Antibody variants against ferrous iron transport protein A

The target is ferrous iron transport protein A from Pseudomonadota: MSASNYFRLSALPLNVKCRVAKFGAVPDEEIRRLRDLGLYRGSVASIIASVEEGPLLVAVGDARIAINREIAAEIKVLQTS

The starting Fv, with VH and VL each numbered sequentially, is: VH: QVQLQESGPGLVKPSETLSLTCTVSGFSISKYHWHWVRQAPGKGLEWLGVIYHDGVTSYNTPFTSRLTISVDTSKNQFSLKLSSVTAADTAVYYCARAVDSLIDHWGQGTLVTVSS VL: EIVLTQSPDFQSVTPKEKVTITCRASQSVDNDLHWYQQKPDQSPKLLIKHATTLESGIPSRFSGSGSGTDFTLTINSLEAEDAATYYCQQSDSYPFTFGQGTKLEIK

Predicted complex (target, then binder):
């Protein structure tokens, strides 16, 4: 897989679909928590709401996941559109 | 300006617990990621672990059974406990701040010697 | 875990000359490779972030290049104050790892 096109999830505009390519520096406990909520390698996601200095609201299928911005910055994604 | 200062005993006996505190000034501990790194005399840098403001941690593999990093947001401090120390744990211990996984500020470092 | 191997371990260099230090990662770290300078009895100081970006306040004689597995720190026209040990460090994944260090001395 070419790594040159990865974006940080936190850097994408609202309502742009992406696919999770890998997790960077994220603690294992957080990876497991996100996986249990439906966000894992290969998941299709988009940011649907954002509050300045607050968490991102991320849609994954029918789920809505609040993700800390610092964690979202370490979720590496490929833009699907 | 962000400043980090390590504090704690400079001498620890073998088999006991090494305990250090990092005091953060100039910024709130609740916004960033906080790391411990050590350097044995004459040797390179060794990453120990990180704590997020919500208490989530990640530890370097050799230390998972002995290392505890904790945060006290009311005091703007985070701390390190390393149990069952040996002479191999003698090192300068640094606390550090990271923004988006980039360590950009380091404390002054404090030497901890493990000796009888 | 990702192993970073620096070369050389030690170099004695004449002032004003160009210095090249390399860092090779055991697997791709993309651009999540940073360079630190540590002078004797001092804390490390960030020089280059994300492989190529000069940290604010760092002299322009320092530069970084590379991506993936092969990285280079370059010091153009070495100055006496550049005598230090240089470390690469990856932040692609936990655990964070450092290269073993490159000590530069001035002749």
């Amino acid at each position: 897989m070419s790594a040159s096109n990865y974006f940080r999830l936190s850097a994408l505009p609202l309502n742009v679909k992406c696919r999770v390519a890998k997790f960077g520096a994220v603690p294992d406990e957080e990876i497991r928590r996100l996986r249990d909520l439906g966000l894992y390698r290969g998941s299709v996601a988009s940011i649907i709401a954002s509050v300045e200095e607050g968490p991102l609201l991320v849609a994954v299928g029918d789920a809505r996941i609040a993700i800390n911005r610092e964690i979202a910055a370490e979720i590496k994604v490929l833009q699907t559109s | 300006q962000v400043q980090l200062q390590e504090s704690g005993p400079g001498l620890v006996k073998p088999s006991e617990t090494l305990s250090l505190t990092c005091t953060v000034s100039g910024f709130s501990i609740s916004k960033y990621h906080w790391h411990w790194v050590r350097q044995a005399p004459g040797k390179g840098l060794e990453w120990l672990g990180v704590i997020y403001h919500d208490g989530v941690t990640s530890y370097n593999t050799p230390f998972t059974s002995r290392l505890t990093i904790s945060v006290d947001t009311s005091k703007n401090q985070f701390s390190l406990k390393l149990s069952s120390v040996t002479a191999a744990d003698t090192a300068v211990y640094y606390c550090a701040r990271a923004v988006d996984s980039l360590i950009d500020h380091w404390g002054q470092g404090t030497l901890v010697t493990v000796s009888s | 875990e990702i192993v970073l191997t620096q070369s050389p371990d030690f170099q004695s260099v004449t002032p004003k000359e160009k210095v090249t230090i390399t860092c090779r990662a055991s697997q791709s770290v993309d651009n999540d490779l940073h360079w630190y300078q540590q002078k004797p009895d001092q804390s490390p100081k960030l020089l280059i972030k994300h492989a190529t970006t000069l940290e604010s306040g760092i002299p322009s004689r320092f530069s970084g290049s590379g991506s993936g597995t092969d990285f280079t720190l370059t010091i153009n026209s070495l100055e006496a104050e550049d005598a230090a040990t240089y470390y690469c460090q990856q932040s692609d994944s936990y655990p964070f790892t450092f290269g073993q260090g490159t000590k530069l001395e001035i002749k």

All structures and binding outcomes here are computed estimates that have not been tested experimentally.

The first design carries VH S58P, at a CDR-H2 serine that only grazes target Pro27. In the presence of this swap, predicted binding appears diminished. The variant has no reliable pose, so the cause is uncertain, though proline may distort the backbone here.

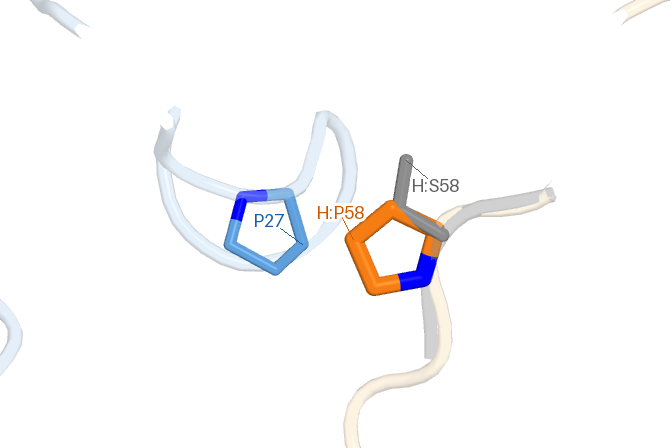
VH S58P overlaid on the earlier pose near target Pro27, with the old side chain gray, the new one orange and the target blue. In every panel, a dashed line is a polar contact in that particular model; the text counts only contacts that most of the models share.

Next comes VH Y52R + VH S101Y + VL D32E. VH Tyr52 hydrogen-bonds to the backbone of target Ala25 and rests against Pro27 and Ile71, VH Ser101 hydrogen-bonds to target Glu74, and VL Asp32 forms salt bridges with target Arg8 and Lys76. Against the starting design, this variant loses heavily on predicted affinity. No dependable pose emerges, and any of the three disturbed contact sites could be responsible.

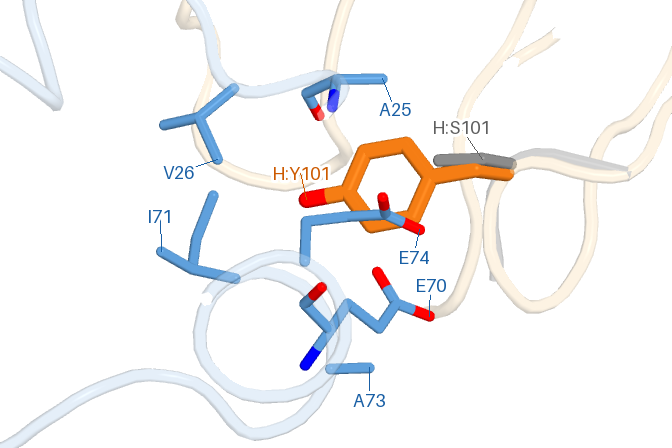
VH S101Y overlaid on the earlier pose, with target Ala25, Glu70, Ile71 and Glu74.

VH V56Y + VH S58Q + VL Y94R + VL F96Y surrounds one target loop, Ala25 to Pro27. VL Tyr94 lies along all three residues, VL Phe96 meets the alanine, and VH Val56 and, faintly, VH Ser58 meet the proline. Computationally, this design binds less favorably than the start. Its placement is unclear, but larger or more polar side chains may fit this nonpolar stretch poorly.

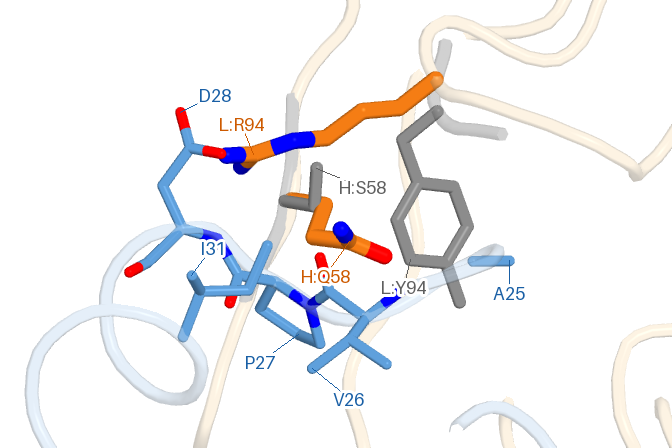
VL Y94R and VH S58Q overlaid on the earlier pose, with target Ala25 to Asp28.

VH Y32K + VL D30W + VL H50W + VL F96D replaces side chains that respectively brush target Glu70, pair with Lys22, skim Arg8 and lean on Ala25. Applied to the start, these swaps yield a looser binder in the prediction. The geometry is unresolved, though losing a salt bridge and putting a carboxylate beside a methyl group are both plausible costs.

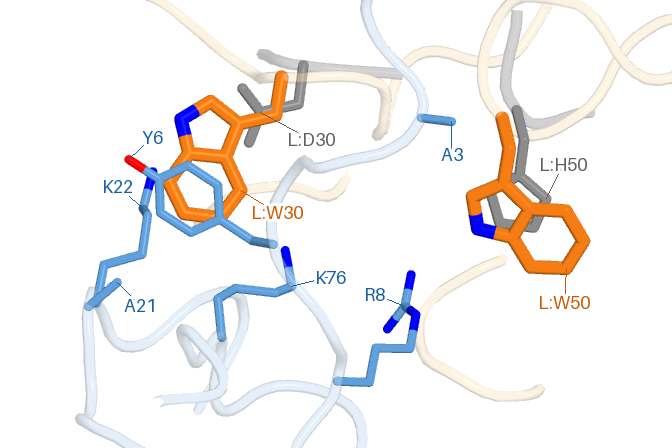
VL D30W and VL H50W with target Tyr6, Arg8, Lys22 and Lys76.

In VH K31F + VH Y32F + VH T57N + VH S101A, the first two positions sit at the edge of target Glu70 and the third at the edge of Pro27, while the serine bonds to Glu74. According to the structural model, the combination decreases binding. Alanine cannot make that side-chain hydrogen bond, but with four swaps and no trustworthy pose, this is only a candidate explanation.

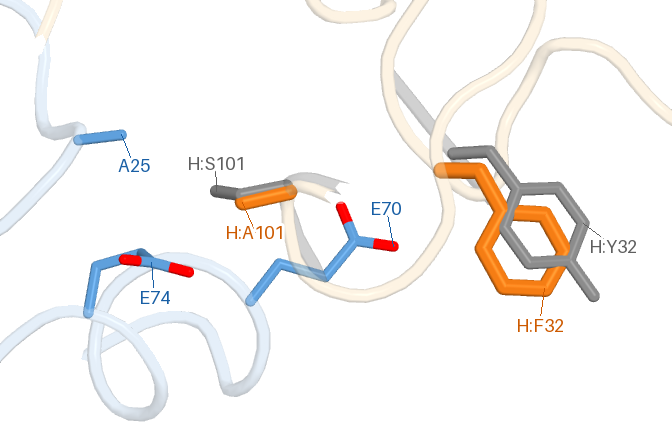
VH S101A and VH Y32F overlaid on the earlier pose, with target Ala25, Glu70 and Glu74.

VH Y52M + VH V56H + VL S91W changes two residues that lie against target Pro27 and a serine that just reaches target Ala25. The set is likely a setback. The model finds no clear arrangement; perhaps methionine substitutes poorly for the tyrosine ring and hydroxyl, or tryptophan crowds the loop.

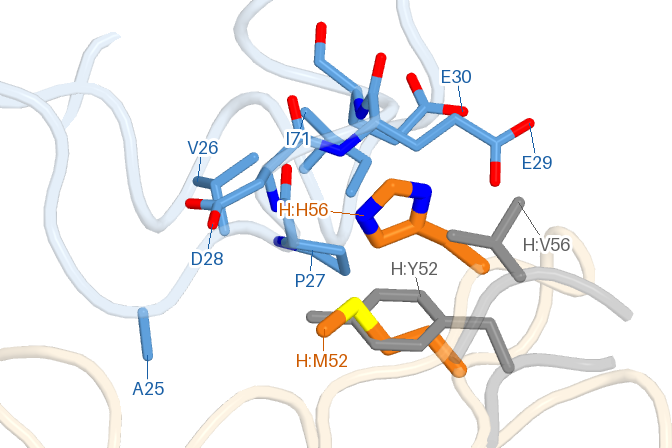
VH Y52M and VH V56H overlaid on the earlier pose, with target Ala25, Pro27, Glu30 and Ile71.

VH Y32F + VH H53N + VH V56D + VL Y94G alters two marginal contacts, with target Glu70 and Asn68, and two side chains that cover target Pro27. With these swaps present, modeled binding appears diminished. There is no firm pose to inspect, but glycine removes a broad packing surface, and aspartate could be repelled by nearby target Glu30.

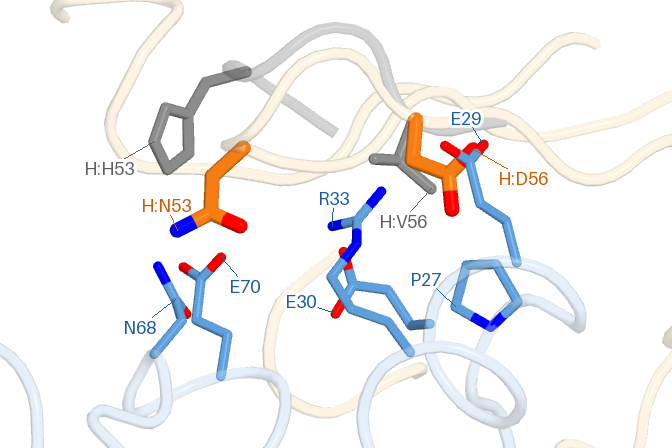
VH H53N and VH V56D overlaid on the earlier pose, with target Pro27, Glu30, Asn68 and Glu70.

VL Y94R now comes alone, replacing the ring that spans target Ala25, Val26 and Pro27. Against the start, still the best design so far, it loses on predicted affinity. The new contacts are uncertain, but here the loss belongs to one swap. A flexible, charged arginine probably covers this nonpolar stretch less well than a flat ring.

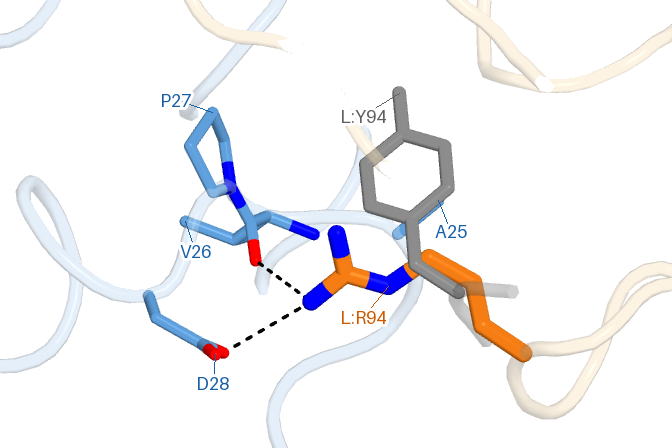
VL Y94R with target Ala25, Val26, Pro27 and Asp28.

VH S101N + VL S91T + VL Y94R combines that swap with changes to the serines that bond to target Glu74 and graze target Ala25. Computationally, this design binds far less favorably than the start. It has no settled pose, but the drop exceeds that for arginine alone, suggesting that one or both serine replacements add a cost.

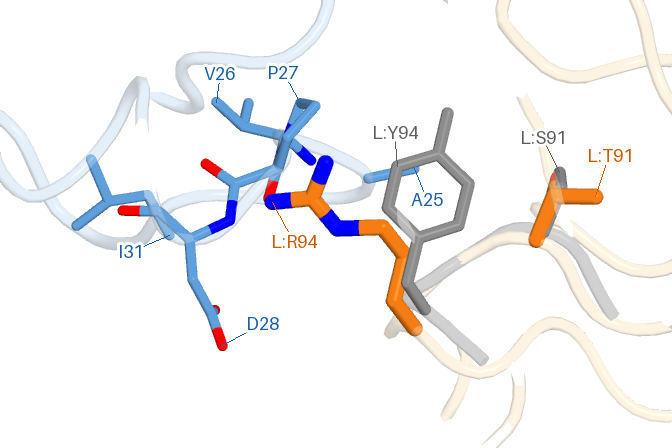
VL Y94R and VL S91T overlaid on the earlier pose, with target Ala25 to Asp28.

VH Y32W + VH S101N + VL S93N again changes the partner of target Glu74, along with a tyrosine near target Glu70 and a serine skirting target Gly24 and Ala25. Together they are predicted to yield a looser binder. No reliable contacts explain this, although every design so far that replaces VH Ser101 has lost, hinting that its small hydroxyl suits the site.

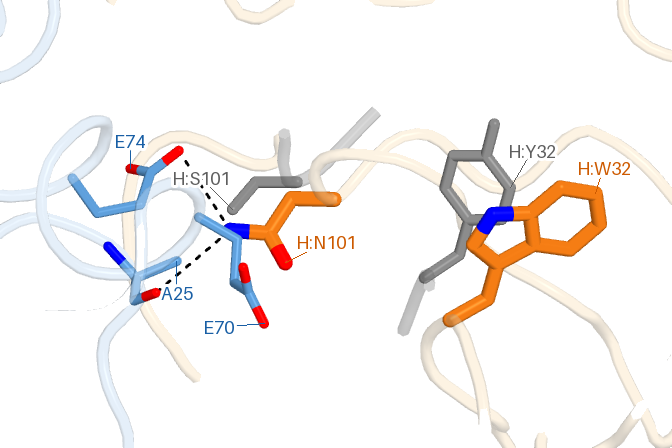
VH S101N and VH Y32W with target Ala25, Glu70 and Glu74.

VH V56I adds one carbon to a side chain resting on target Pro27. According to the structural model, it increases binding, and this becomes the best design so far. Isoleucine keeps the proline contact, while VH Lys31 gains packing and a salt bridge with target Glu53, and VH Tyr52 gains contact with target Glu70. The longer side chain may fill the space better and subtly reseat the antibody.

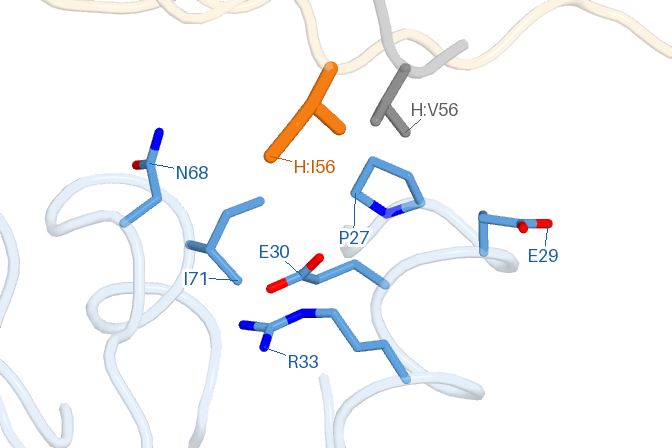
VH V56I with target Pro27, Glu30, Asn68 and Ile71.

On that background comes VH Y32V + VH D100A + VL D30E + VL Y94F. Beforehand, VH Tyr32 has a backbone hydrogen bond to target Glu70, VH Asp100 lies against target Arg8, VL Asp30 touches target Ala3 and pairs with Lys22, and VL Tyr94 covers target Ala25 to Pro27. Against the best design so far, the variant wins on predicted affinity, and all four swaps carry forward.

Target Glu70 now has packing from VH Val32, a backbone hydrogen bond from VH Ala100 and a renewed hydrogen bond from VH His33. VL Glu30 keeps the salt bridge and VL Phe94 the loop contacts. Removing a negative charge near target Glu70 may help, though no swap is isolated.

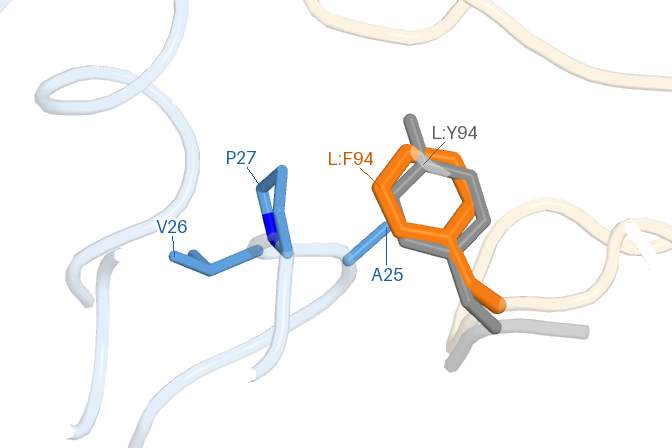
VL Y94F with target Ala25, Val26 and Pro27.

The next design is VH S30A + VH H33D + VH S58Y + VL F94Y. VH Ser30 has no consistent partner, VH His33 bonds to and lies against target Glu70, and VH Ser58 and VL Phe94 contact the target's Pro27 loop. Computationally, it binds far less favorably than the best design so far. No convincing pose results; repulsion between the new aspartate and target Glu70 is one suspect, and crowding by VH Tyr58 another.

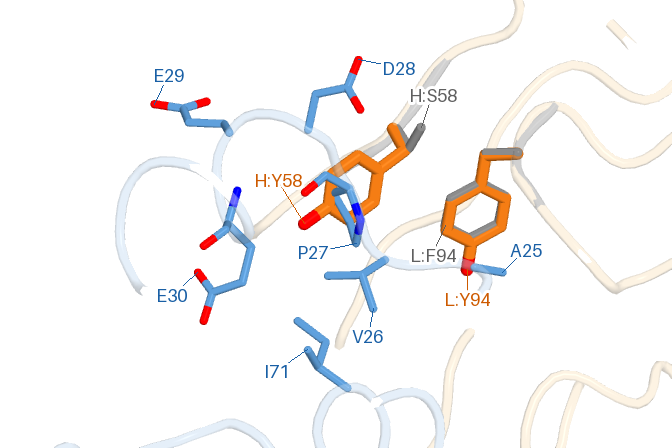
VL F94Y and VH S58Y overlaid on the earlier pose, with target Ala25 to Glu30.

VH D54N + VH A100S + VL F94Y changes an aspartate hydrogen-bonded to target Asn68, the alanine bonded to target Glu70 and the ring over target Ala25 to Pro27. These swaps yield a binder predicted to be about equivalent to the best design so far, and are not kept. The backbone bond and ring contacts persist, but VH Asn54 scarcely reaches target Asn68, and VH Ile56 loses a contact with target Ile71. Those losses seem either minor or offset.

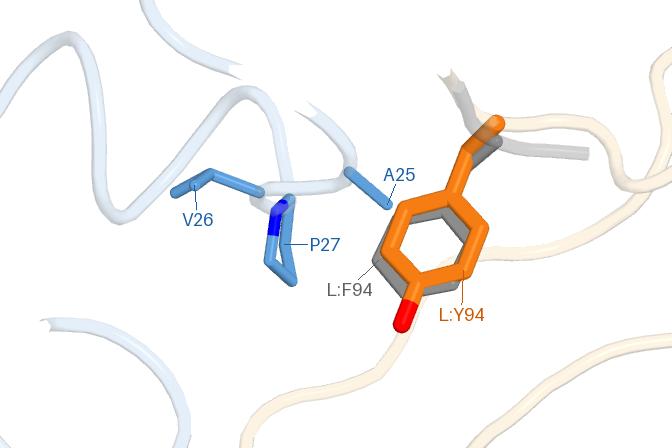
VL F94Y with target Ala25, Val26 and Pro27.

VH H33V + VL E30D + VL F94Y replaces the histidine bonded to target Glu70 and restores the original residues facing target Lys22 and Ala25 to Pro27. According to the structural model, binding increases, and all three swaps are kept. VH Val33 lies against target Glu70 without a hydrogen bond, both VL positions hold their contacts, and VH Ile56 again loses target Ile71. The contacts do not explain the gain, but suggest that the histidine's bond is dispensable.

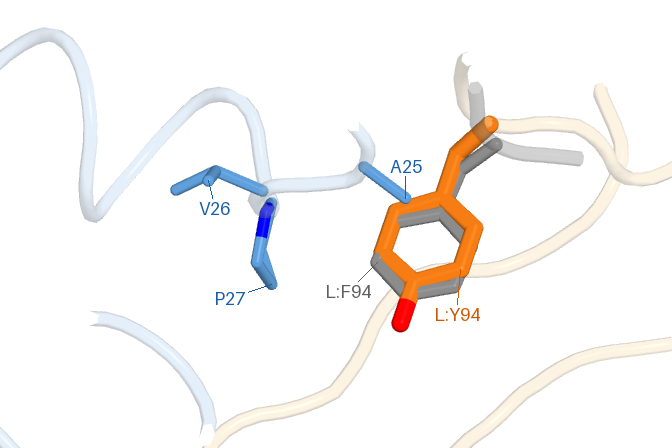
VL F94Y beside target Ala25, Val26 and Pro27.

VL D92I replaces an aspartate that makes a salt bridge with target Lys22 and a backbone-to-backbone hydrogen bond with target Ala25. The swap is likely a wash and is not kept. Isoleucine preserves the backbone bond and gives up the salt bridge, perhaps cheaply because VL Asp30 also pairs with that lysine.

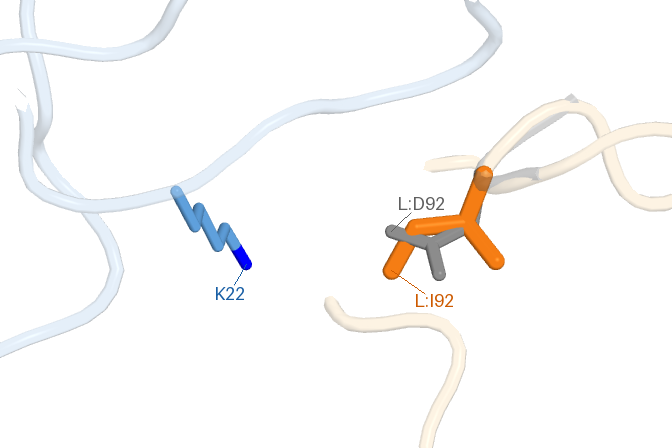
VL D92I with target Lys22.

VH K31H + VL S93V + VL Y94I changes the lysine paired with target Glu53, the serine skirting target Gly24 and Ala25, and the ring along target Ala25 to Pro27. In their presence, predicted binding appears diminished relative to the best design so far. VH His31 touches target Glu53 without a salt bridge, while both VL replacements keep the same partners. The lost charge pair or the lost aromatic surface could account for the drop.

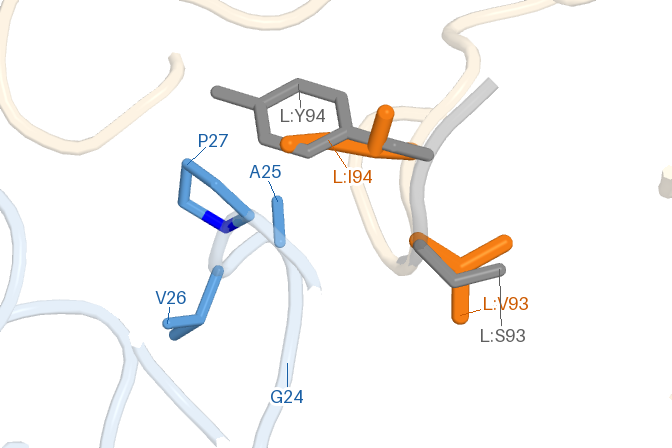
VL Y94I and VL S93V with target Gly24 to Pro27.

The best design overall carries VH Y32V + VH H33V + VH V56I + VH D100A, with VL back at its starting sequence. It has a confidently modeled interface and is predicted to bind far better than the start. Its sequence is: VH: QVQLQESGPGLVKPSETLSLTCTVSGFSISKVVWHWVRQAPGKGLEWLGVIYHDGITSYNTPFTSRLTISVDTSKNQFSLKLSSVTAADTAVYYCARAVASLIDHWGQGTLVTVSS VL: EIVLTQSPDFQSVTPKEKVTITCRASQSVDNDLHWYQQKPDQSPKLLIKHATTLESGIPSRFSGSGSGTDFTLTINSLEAEDAATYYCQQSDSYPFTFGQGTKLEIK

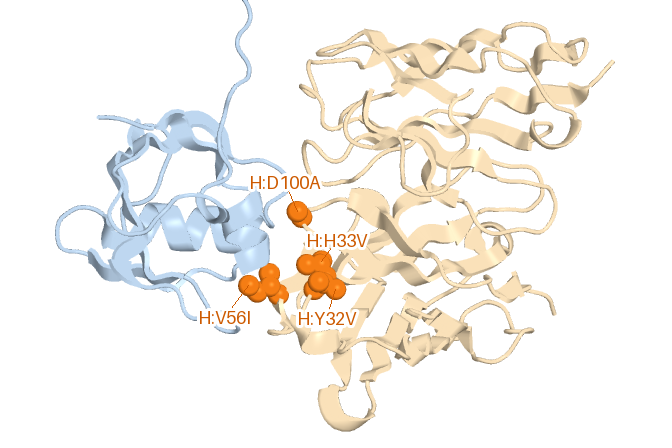
The final complex, with the target pale blue, the binder pale orange and side chains that differ from the start as orange spheres.

The predictions favor nonpolar and aromatic cover for target Ala25 to Pro27, supplied by VL Tyr94, VL Phe96, VH Tyr52 and VH Ile56, with the small VH Ser58 alongside. Single swaps give the firmest evidence: isoleucine beats valine at VH 56, tyrosine beats arginine at VL 94, and serine beats proline at VH 58. Phenylalanine also appears acceptable at VL 94.

Around target Glu70, they favor compact, uncharged residues at VH 32, 33 and 100, with VH Ser101 bonding to target Glu74, although this rests on combined swaps. Complementary charges complete the interface, with VH Lys31 facing target Glu53, an acid at VL 30 facing target Lys22, and VL Asp32 facing target Lys76. The charges at VL 92 and VH 54 look optional. The changes to avoid, on these predictions, are proline at VH 58, new charges against the nonpolar loop and, more tentatively, an acid beside target Glu70 or any replacement of VH Ser101.